The binder covers a patch of a bacterial DUF1330 domain-containing protein where a helix, several strands and their neighbouring loops meet. The binder is a nanobody, and both chains are numbered sequentially, without an antibody scheme. All structures and binding changes here are computed predictions, not laboratory measurements.

Target: MASAYIVFVRERSVDGDALAHYSALVPPTFAGRNVNFHVAYGRQEVLEGPKADGVVVLEFESWDEARRWYDSPEYQAAIPVRQGGATFRAILVEGTA

Starting nanobody: DVQLVESGGGLVQPGGSLRLSCAASGRTSSIYITGWFRQAPGKAREFVVAINWDGGTQDAVSLEGRFTISRDNAKNTVYLQINSLRPEDTAVYYCASDTSPLPGFYPTVENFDYWGQGTLVTVSS

Here is the predicted structure of the unmutated complex.
């Protein structure tokens, strides 16, 4: 079963208090799940396209596990708070292995 | 097992600049992120800027453009450059670090286990 990844690109940040609130809500949503952070707001350079304030890349065991986390009641409750703080792109992709 | 010592605070005039230093010692190879926070009188400690081990940075949304973070790995020292100082920048500035990866979220006080004693910046009015 191939790993799956969710790529978050924070494009435009507008409310630091909302982002801080989101940051407090999210860690419990990973409880009991096998999530690996490959990119977490590290050094970046936008080679083409709009500005990005940061990138996160999460690895899940499978597409279904990524969907279960994203669709979990706990994470779904955090999404409006996240969106209040910044514009994001969140893209689920399947890995080659 | 990580100790942080800030320096460089003092009295400055509005419009001036100041560079704060945060020297780390102890188990410094374990530091994942170093950040600056500040606390003005009567207010909560608030995030200013942070730098990751690989050089990635995050800035506080409301302070973008006046606060620049940098690092000298040879000296285990992180710097905060504060430009165009204003009276509302008067605060105790704290250096903080953590040895666990942040999940890529906005830094908060609760994310950091190691703290310096703080250095006072006073901007005269």
């Amino acid at each position: 079963m191939a790993s799956a990844y969710i790529v978050f690109v924070r494009e435009r940040s507008v409310d630091g208090d909302a982002l801080a609130h989101y940051s407090a809500l999210v860690p419990p949503t990973f409880a009991g799940r096998n999530v690996n952070f490959h990119v977490a707001y590290g050094r970046q350079e936008v080679l083409e396209g709009p500005k990005a304030d940061g990138v996160v890349v999460l690895e899940f065991e499978s597409w279904d596990e990524a969907r279960r986390w994203y669709d979990s009641p706990e994470y779904q409750a955090a999404i409006p708070v996240r969106q209040g703080g910044a514009t994001f792109r969140a893209i689920l992709v399947e890995g080659t292995a | 097992d990580v100790q942080l010592v800030e320096s460089g605070g003092g009295l400055v005039q509005p419009g001036g600049s100041l560079r704060l230093s945060c020297a780390a010692s102890g188990r410094t190879s374990s530091i994942y992120i170093t950040g600056w926070f500040r606390q003005a009188p009567g207010k909560a400690r608030e995030f200013v800027v942070a730098i990751n081990w690989d050089g990635g940075t995050q800035d506080a949304v409301s302070l973008e453009g006046r606060f620049t973070i940098s690092r000298d790995n040879a000296k285990n020292t992180v710097y905060l450059q504060i430009n165009s100082l204003r009276p509302e920048d008067t605060a105790v500035y704290y250096c903080a670090s953590d040895t666990s990866p942040l999940p890529g979220f906005y830094p908060t006080v609760e994310n950091f286990d190691y703290w310096g004693q703080g250095t006072l910046v006073t901007v005269s009015s």

In the nanobody's CDR3, Y106 lies against G16, L19 and A20 of the target helix, and its backbone hydrogen-bonds to target S23. F105 meets target Y22 and V26, T108 target A20, and P103 target F37.

In CDR2, N52 hydrogen-bonds to the target backbone at A40 and Y41, and D54 does so at R43. Q58 bonds to target R10 and rests on target Y41. Framework V61 covers target S13, V14 and G16.

Every swap is made in the nanobody, on the best design so far, called the reference.

## Variant 1

What happens with D54N in CDR2 and P103F in CDR3?

Result: Predicted binding is reduced. D54 had contacted target G42 and R43, and P103 target F37. The variant cannot be placed reliably, so its contacts are unknown.

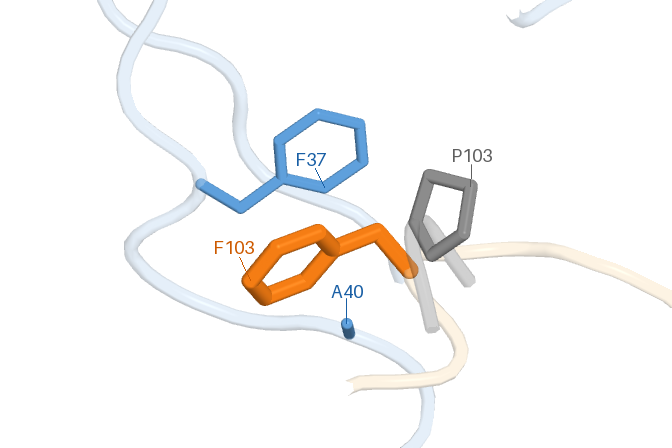
P103F near target F37 and A40, with the old side chain gray, the new one orange and target residues blue. Each close-up shows one of several predicted models, with close polar atoms joined by dashes; some don't hold up in repeat predictions, and the text doesn't count them.

## Variant 2

How do G55D, P103L and Y106F fare?

Result: The variant scores below the reference, with no dependable pose. G55 only grazed target R43. Phenylalanine keeps the ring that Y106 laid on the target helix and drops its hydroxyl, but no single swap can be blamed.

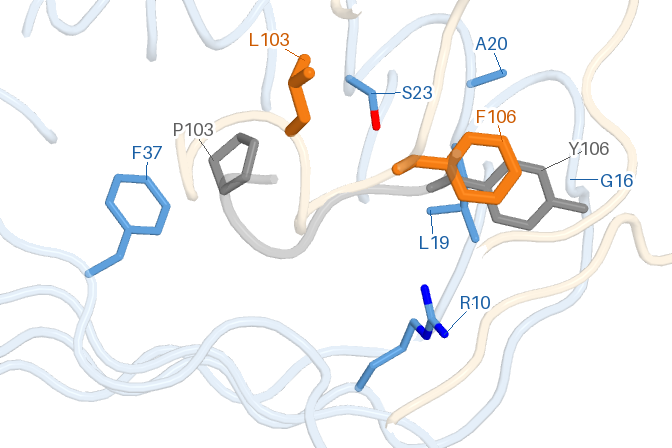
Y106F and P103L with target G16, L19, A20, S23 and F37.

## Variant 3

What does Y106V do alone?

Result: Predicted binding is greatly reduced, and the pose is uncertain. Short, branched valine probably cannot cover target G16, L19 and A20 as tyrosine does. Glycine, lacking a side chain, leaves a flat spot on a helix that suits a ring.

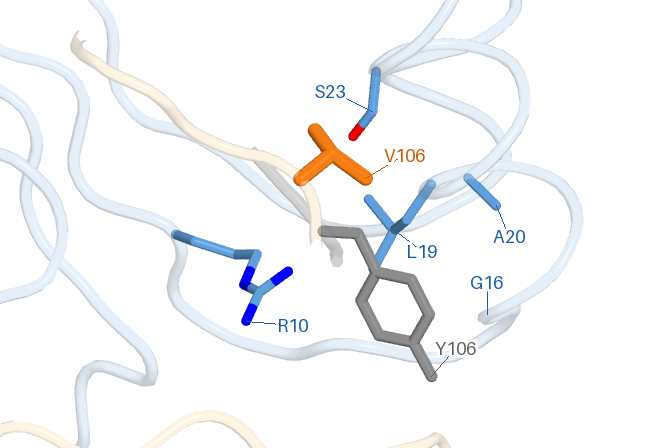
Y106V, laid onto the reference pose, with target G16, L19, A20 and S23.

## Variant 4

What follows from Y32V in CDR1 with P103I?

Result: The variant is predicted to bind worse. Y32 only brushed target A40, while P103 lay against target F37. Without a trustworthy pose, the cause stays open.

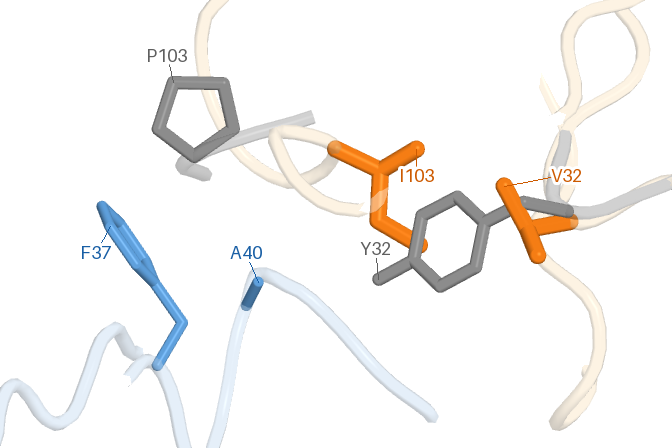
P103I and Y32V, laid onto the reference pose, with target F37 and A40.

## Variant 5

How does G56P combine with F105L?

Result: The predicted effect is negative, and the new contacts are unresolved. Proline restricts the backbone where G56 skirted target Y41, G42 and R43, while leucine replaces the ring on target Y22 and V26. This variant cannot separate the two effects.

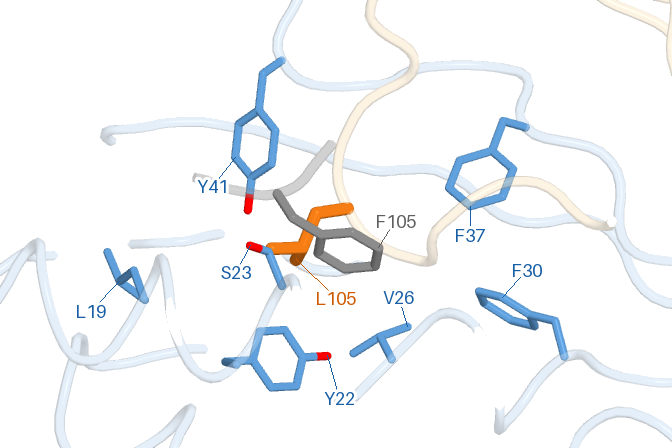
F105L among target Y22, S23, V26 and Y41.

## Variant 6

What does P103W do by itself?

Result: Predicted binding is essentially unchanged, and the swap is not kept. Tryptophan rests on target F37 as proline does, suggesting room for a larger side chain but little reward for it.

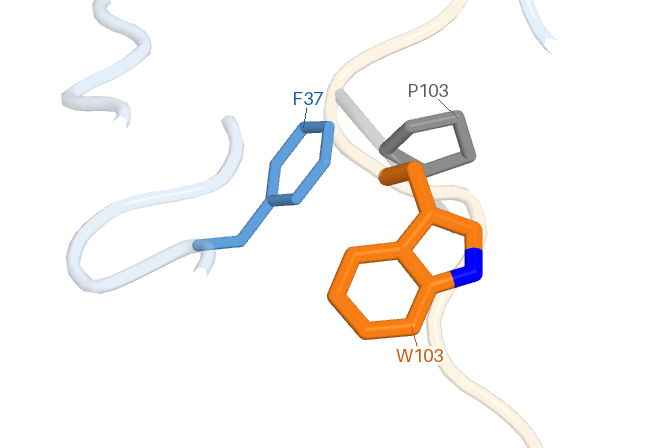
P103W beside target F37.

## Variant 7

What about Y32H, D54E and Y106F?

Result: This is expected to be a weaker binder, with no clear placement. Glutamate lengthens the side chain that bonded to the backbone of target R43, and the other swaps alter rings near target A40 and the helix. Any could contribute.

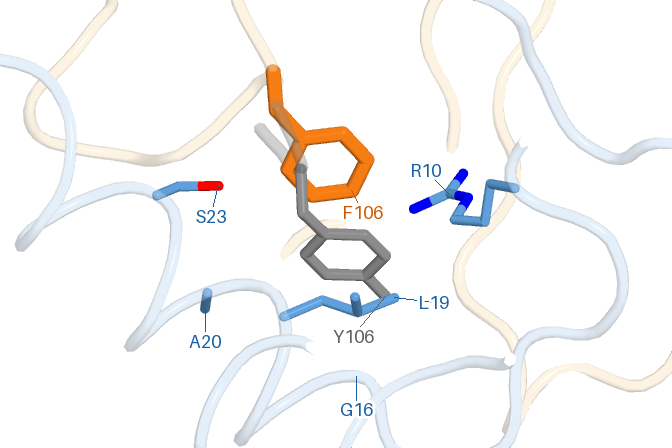
Y106F, laid onto the reference pose, with target G16, L19 and A20.

## Variant 8

How do D54Y, P103Q and G104Y compare with the reference?

Result: Together they score below it. All three add bulk, notably where G104 sat lightly against target A40, Y41 and V56. Crowding is possible, but the pose is too uncertain to show it.

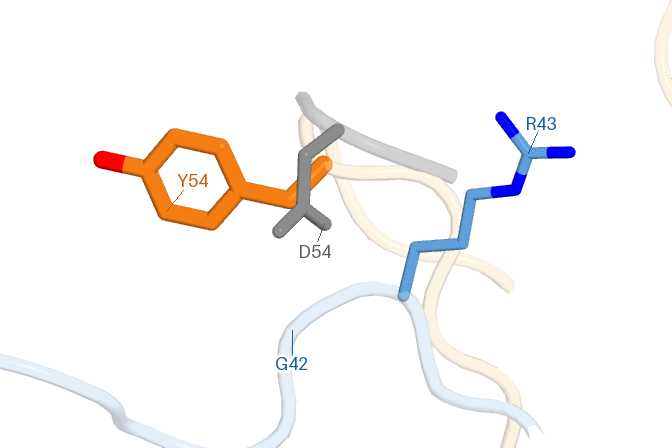
D54Y beside target G42 and R43.

## Variant 9

What comes of N52L, G56Y and G104L?

Result: Predicted binding falls, and no reliable pose emerges. Leucine's side chain cannot make N52's hydrogen bonds to target A40 and Y41, and two flexible glycines are also lost. Either change might matter.

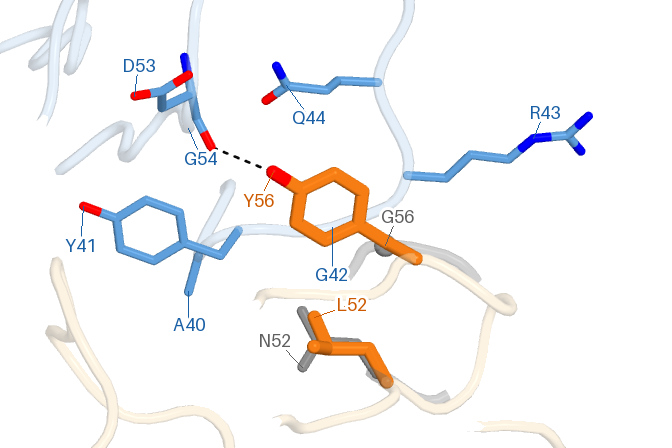
G56Y and N52L with target A40, Y41, G42 and R43.

## Variant 10

What does G104H do alone?

Result: Predicted binding stays about level, so the starting design remains the reference. Of glycine's light contacts, histidine retains only target Y41. P103 gains target A40 while N52 loses its bond to that residue, perhaps an even trade.

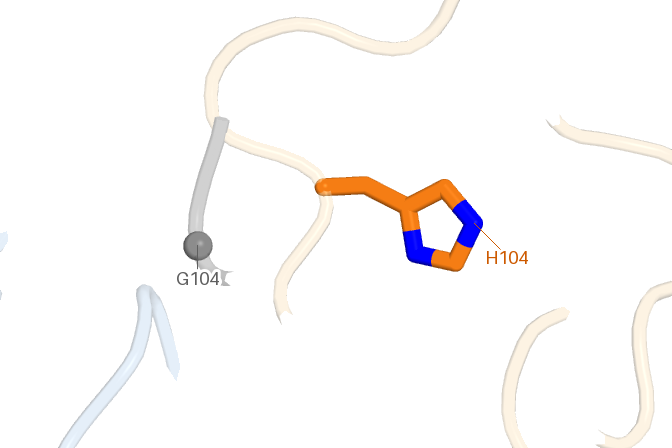
G104H, with the old binder laid onto the new pose.

## Variant 11

What happens when G104I accompanies F105L?

Result: Predicted binding is greatly improved, and this becomes the reference. Where F105 met target Y22 and V26, L105 nestles against target S23, V26 and Y41, and its backbone bonds to S23. I104 has no steady contact, while P103 gains target A40.

Three CDR2 hydrogen bonds disappear: N52 to target A40, D54 to target R43 and Q58 to target R10. A better CDR3 fit between the target's helix and loop plausibly outweighs them. F105L also appears in variant 5, so leucine alone cannot take the credit.

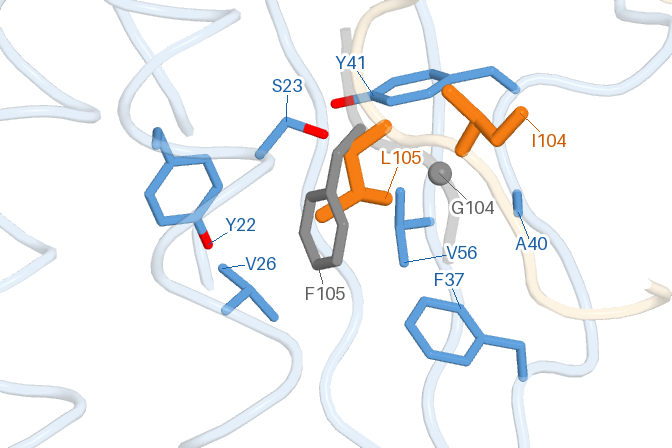
F105L and G104I with target Y22, S23, V26, A40 and Y41.

## Variant 12

What is the effect of W53D in CDR2?

Result: The predicted effect is positive, and the swap joins the reference. A bulky aromatic gives way to a small acid, but neither touches the target steadily, so contacts do not explain the gain.

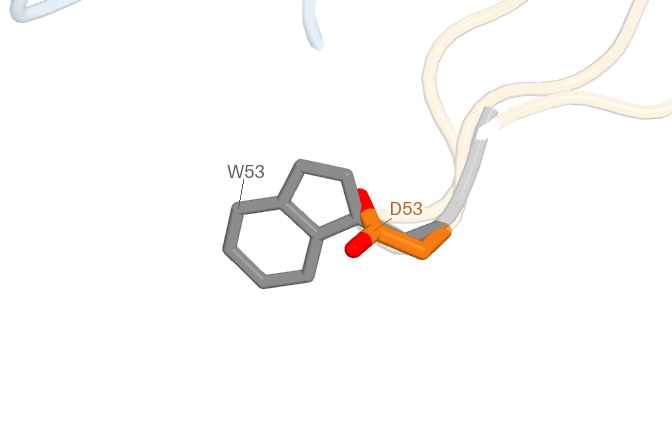
W53D, with no target residue close enough to draw.

## Variant 13

How do D54Q, P103I and Y106I fare?

Result: The variant scores far below the reference and has no settled pose. D54 now only grazes the target, whereas P103 covers target F37 and A40, and Y106 the helix. Losing the ring is a plausible cause, given variant 3.

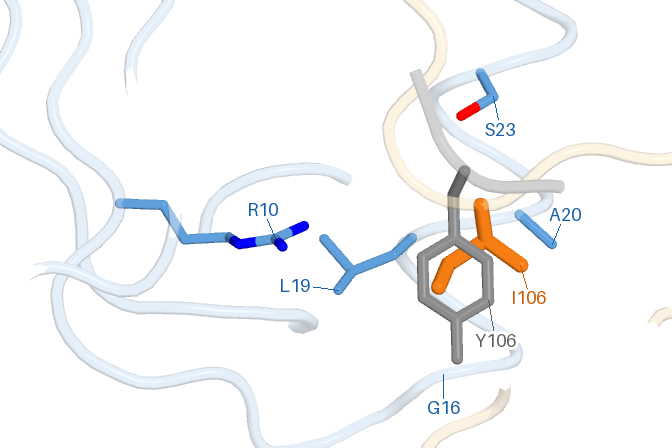
Y106I with target G16, L19, A20 and S23.

## Variant 14

What about D54G with Y106L?

Result: Predicted binding drops sharply, leaving the new contacts unknown. Leucine is hydrophobic but offers no flat face to target G16, L19 and A20. Glycine may also loosen CDR2.

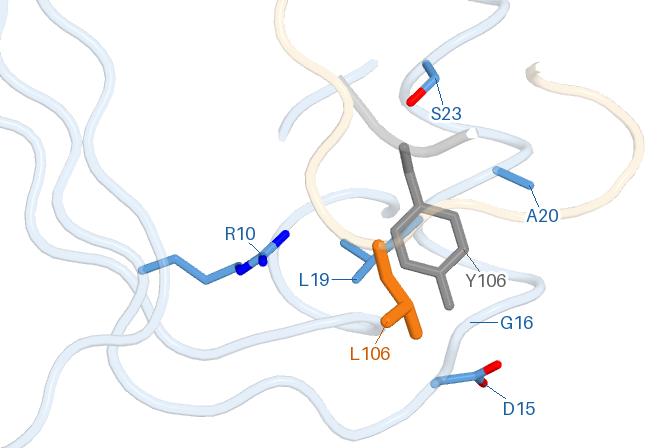
Y106L with target G16, L19, A20 and S23.

## Variant 15

What does I104F do alone?

Result: The variant is predicted to bind far worse. Isoleucine brushes target S23 and Y41 in the reference, and phenylalanine only S23. Although Q58 regains its bond to target R10, P103 loses target A40 and L105 loses target V26. The ring seems to unsettle its neighbours' packing.

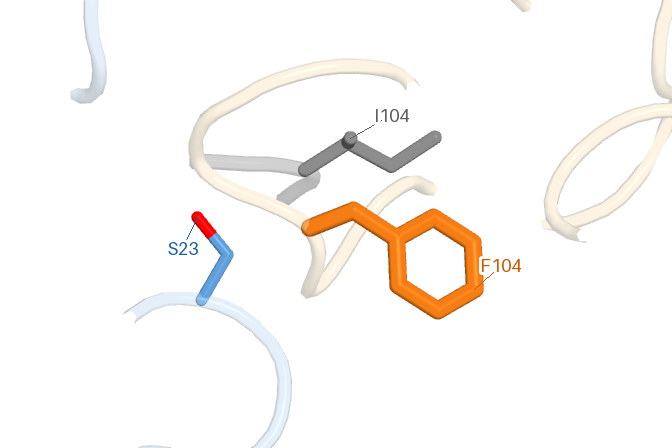
I104F beside target S23.

## Variant 16

What follows from G55F, Q58L and L105I?

Result: A much weaker binder is expected, with no credible pose. Isoleucine branches nearer the backbone than leucine and may fit target S23, V26 and Y41 less well. However, the glutamine on target Y41 and the glycine near target R43 change too.

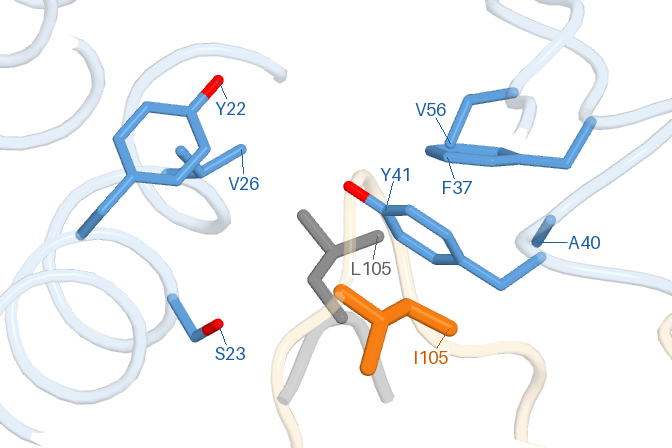
L105I among target S23, V26 and Y41.

## Variant 17

What do S29F and Y32K in CDR1 do with L102V in CDR3?

Result: The variant scores above the reference and replaces it. None of these positions contacts the target steadily before or after, so the gain has no evident contact explanation and belongs to the three jointly.

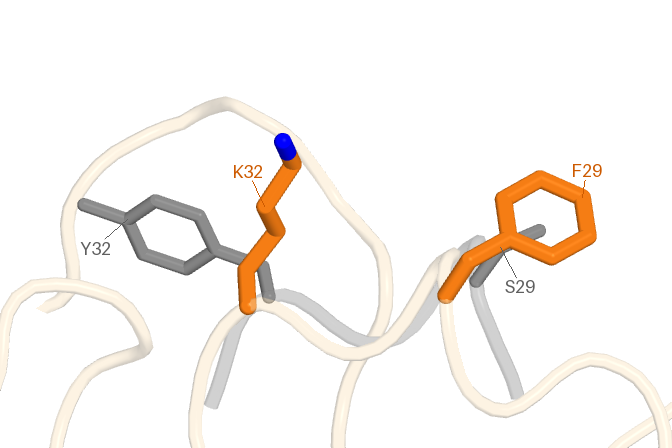
S29F and Y32K, with no target residue close enough to draw.

## Variant 18

How do G55K, Q58L and Y106Q turn out?

Result: The predicted effect is strongly negative, and the placement is unreliable. Flexible, polar glutamine probably covers the target helix poorly compared with tyrosine, though the swaps beside target R43 and Y41 may contribute.

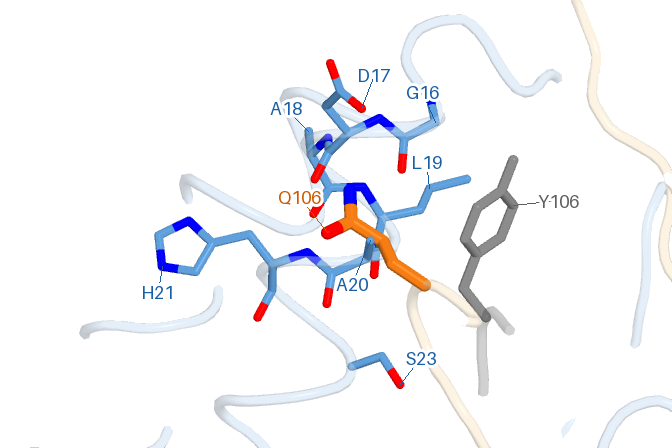
Y106Q, laid onto the reference pose, with target G16, L19, A20 and S23.

## Variant 19

What happens with D54N and I104Y?

Result: Predicted binding is much reduced. N54 grazes target G42 and R43 as D54 did, and Y104 adds a light touch on target S23 to that on Y41. Q58 trades its packing on target Y41 for a bond to target R10. The ring at 104 is suspect, as in variant 15, but is not isolated here.

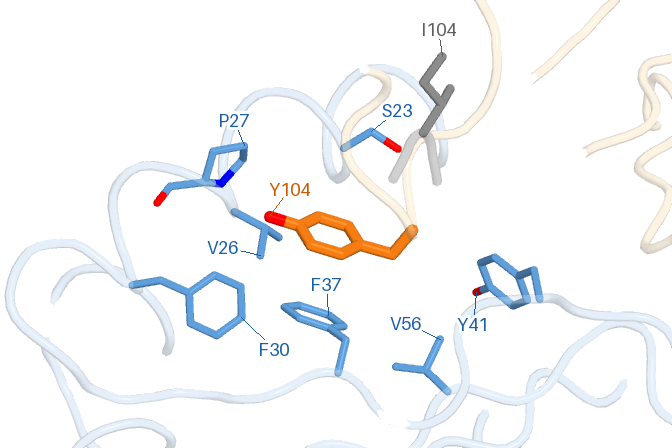
I104Y, with the old binder laid onto the new pose, near target S23, V26, F37 and Y41.

## What the predictions favor

The best design is variant 17, carrying S29F, Y32K, W53D, L102V, G104I and F105L. It is predicted to bind far better than the start, with a confidently modelled interface.

Final nanobody: DVQLVESGGGLVQPGGSLRLSCAASGRTFSIKITGWFRQAPGKAREFVVAINDDGGTQDAVSLEGRFTISRDNAKNTVYLQINSLRPEDTAVYYCASDTSPVPILYPTVENFDYWGQGTLVTVSS

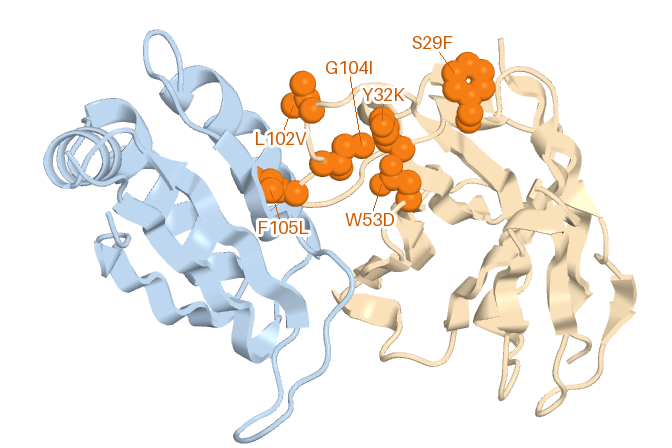
The final complex, with the target pale blue, the binder pale orange and side chains that differ from the start as orange spheres.

The predictions favor a largely hydrophobic CDR3 against the target helix. Tyrosine at 106 covers target G16, L19 and A20 and bonds through its backbone to target S23, with T108 alongside on target A20. Leucine at 105, paired with isoleucine at 104, bridges target S23, V26 and Y41. Proline at 103 covers target F37 and A40, though tryptophan is tolerated in the starting design.

Around this core, the amides N52 and Q58 hold target Y41, by a backbone hydrogen bond and by packing respectively, and V61 covers target S13 through G16. Swaps without steady contacts also help predicted binding: W53D alone, and S29F, Y32K and L102V together.

The predictions argue against replacing Y106, since every variant that does so scores lower, although only valine is tested alone. They also disfavor phenylalanine, and probably tyrosine, at 104 beside L105, and suggest that a hydrogen bond to target R10 does not repay lost packing.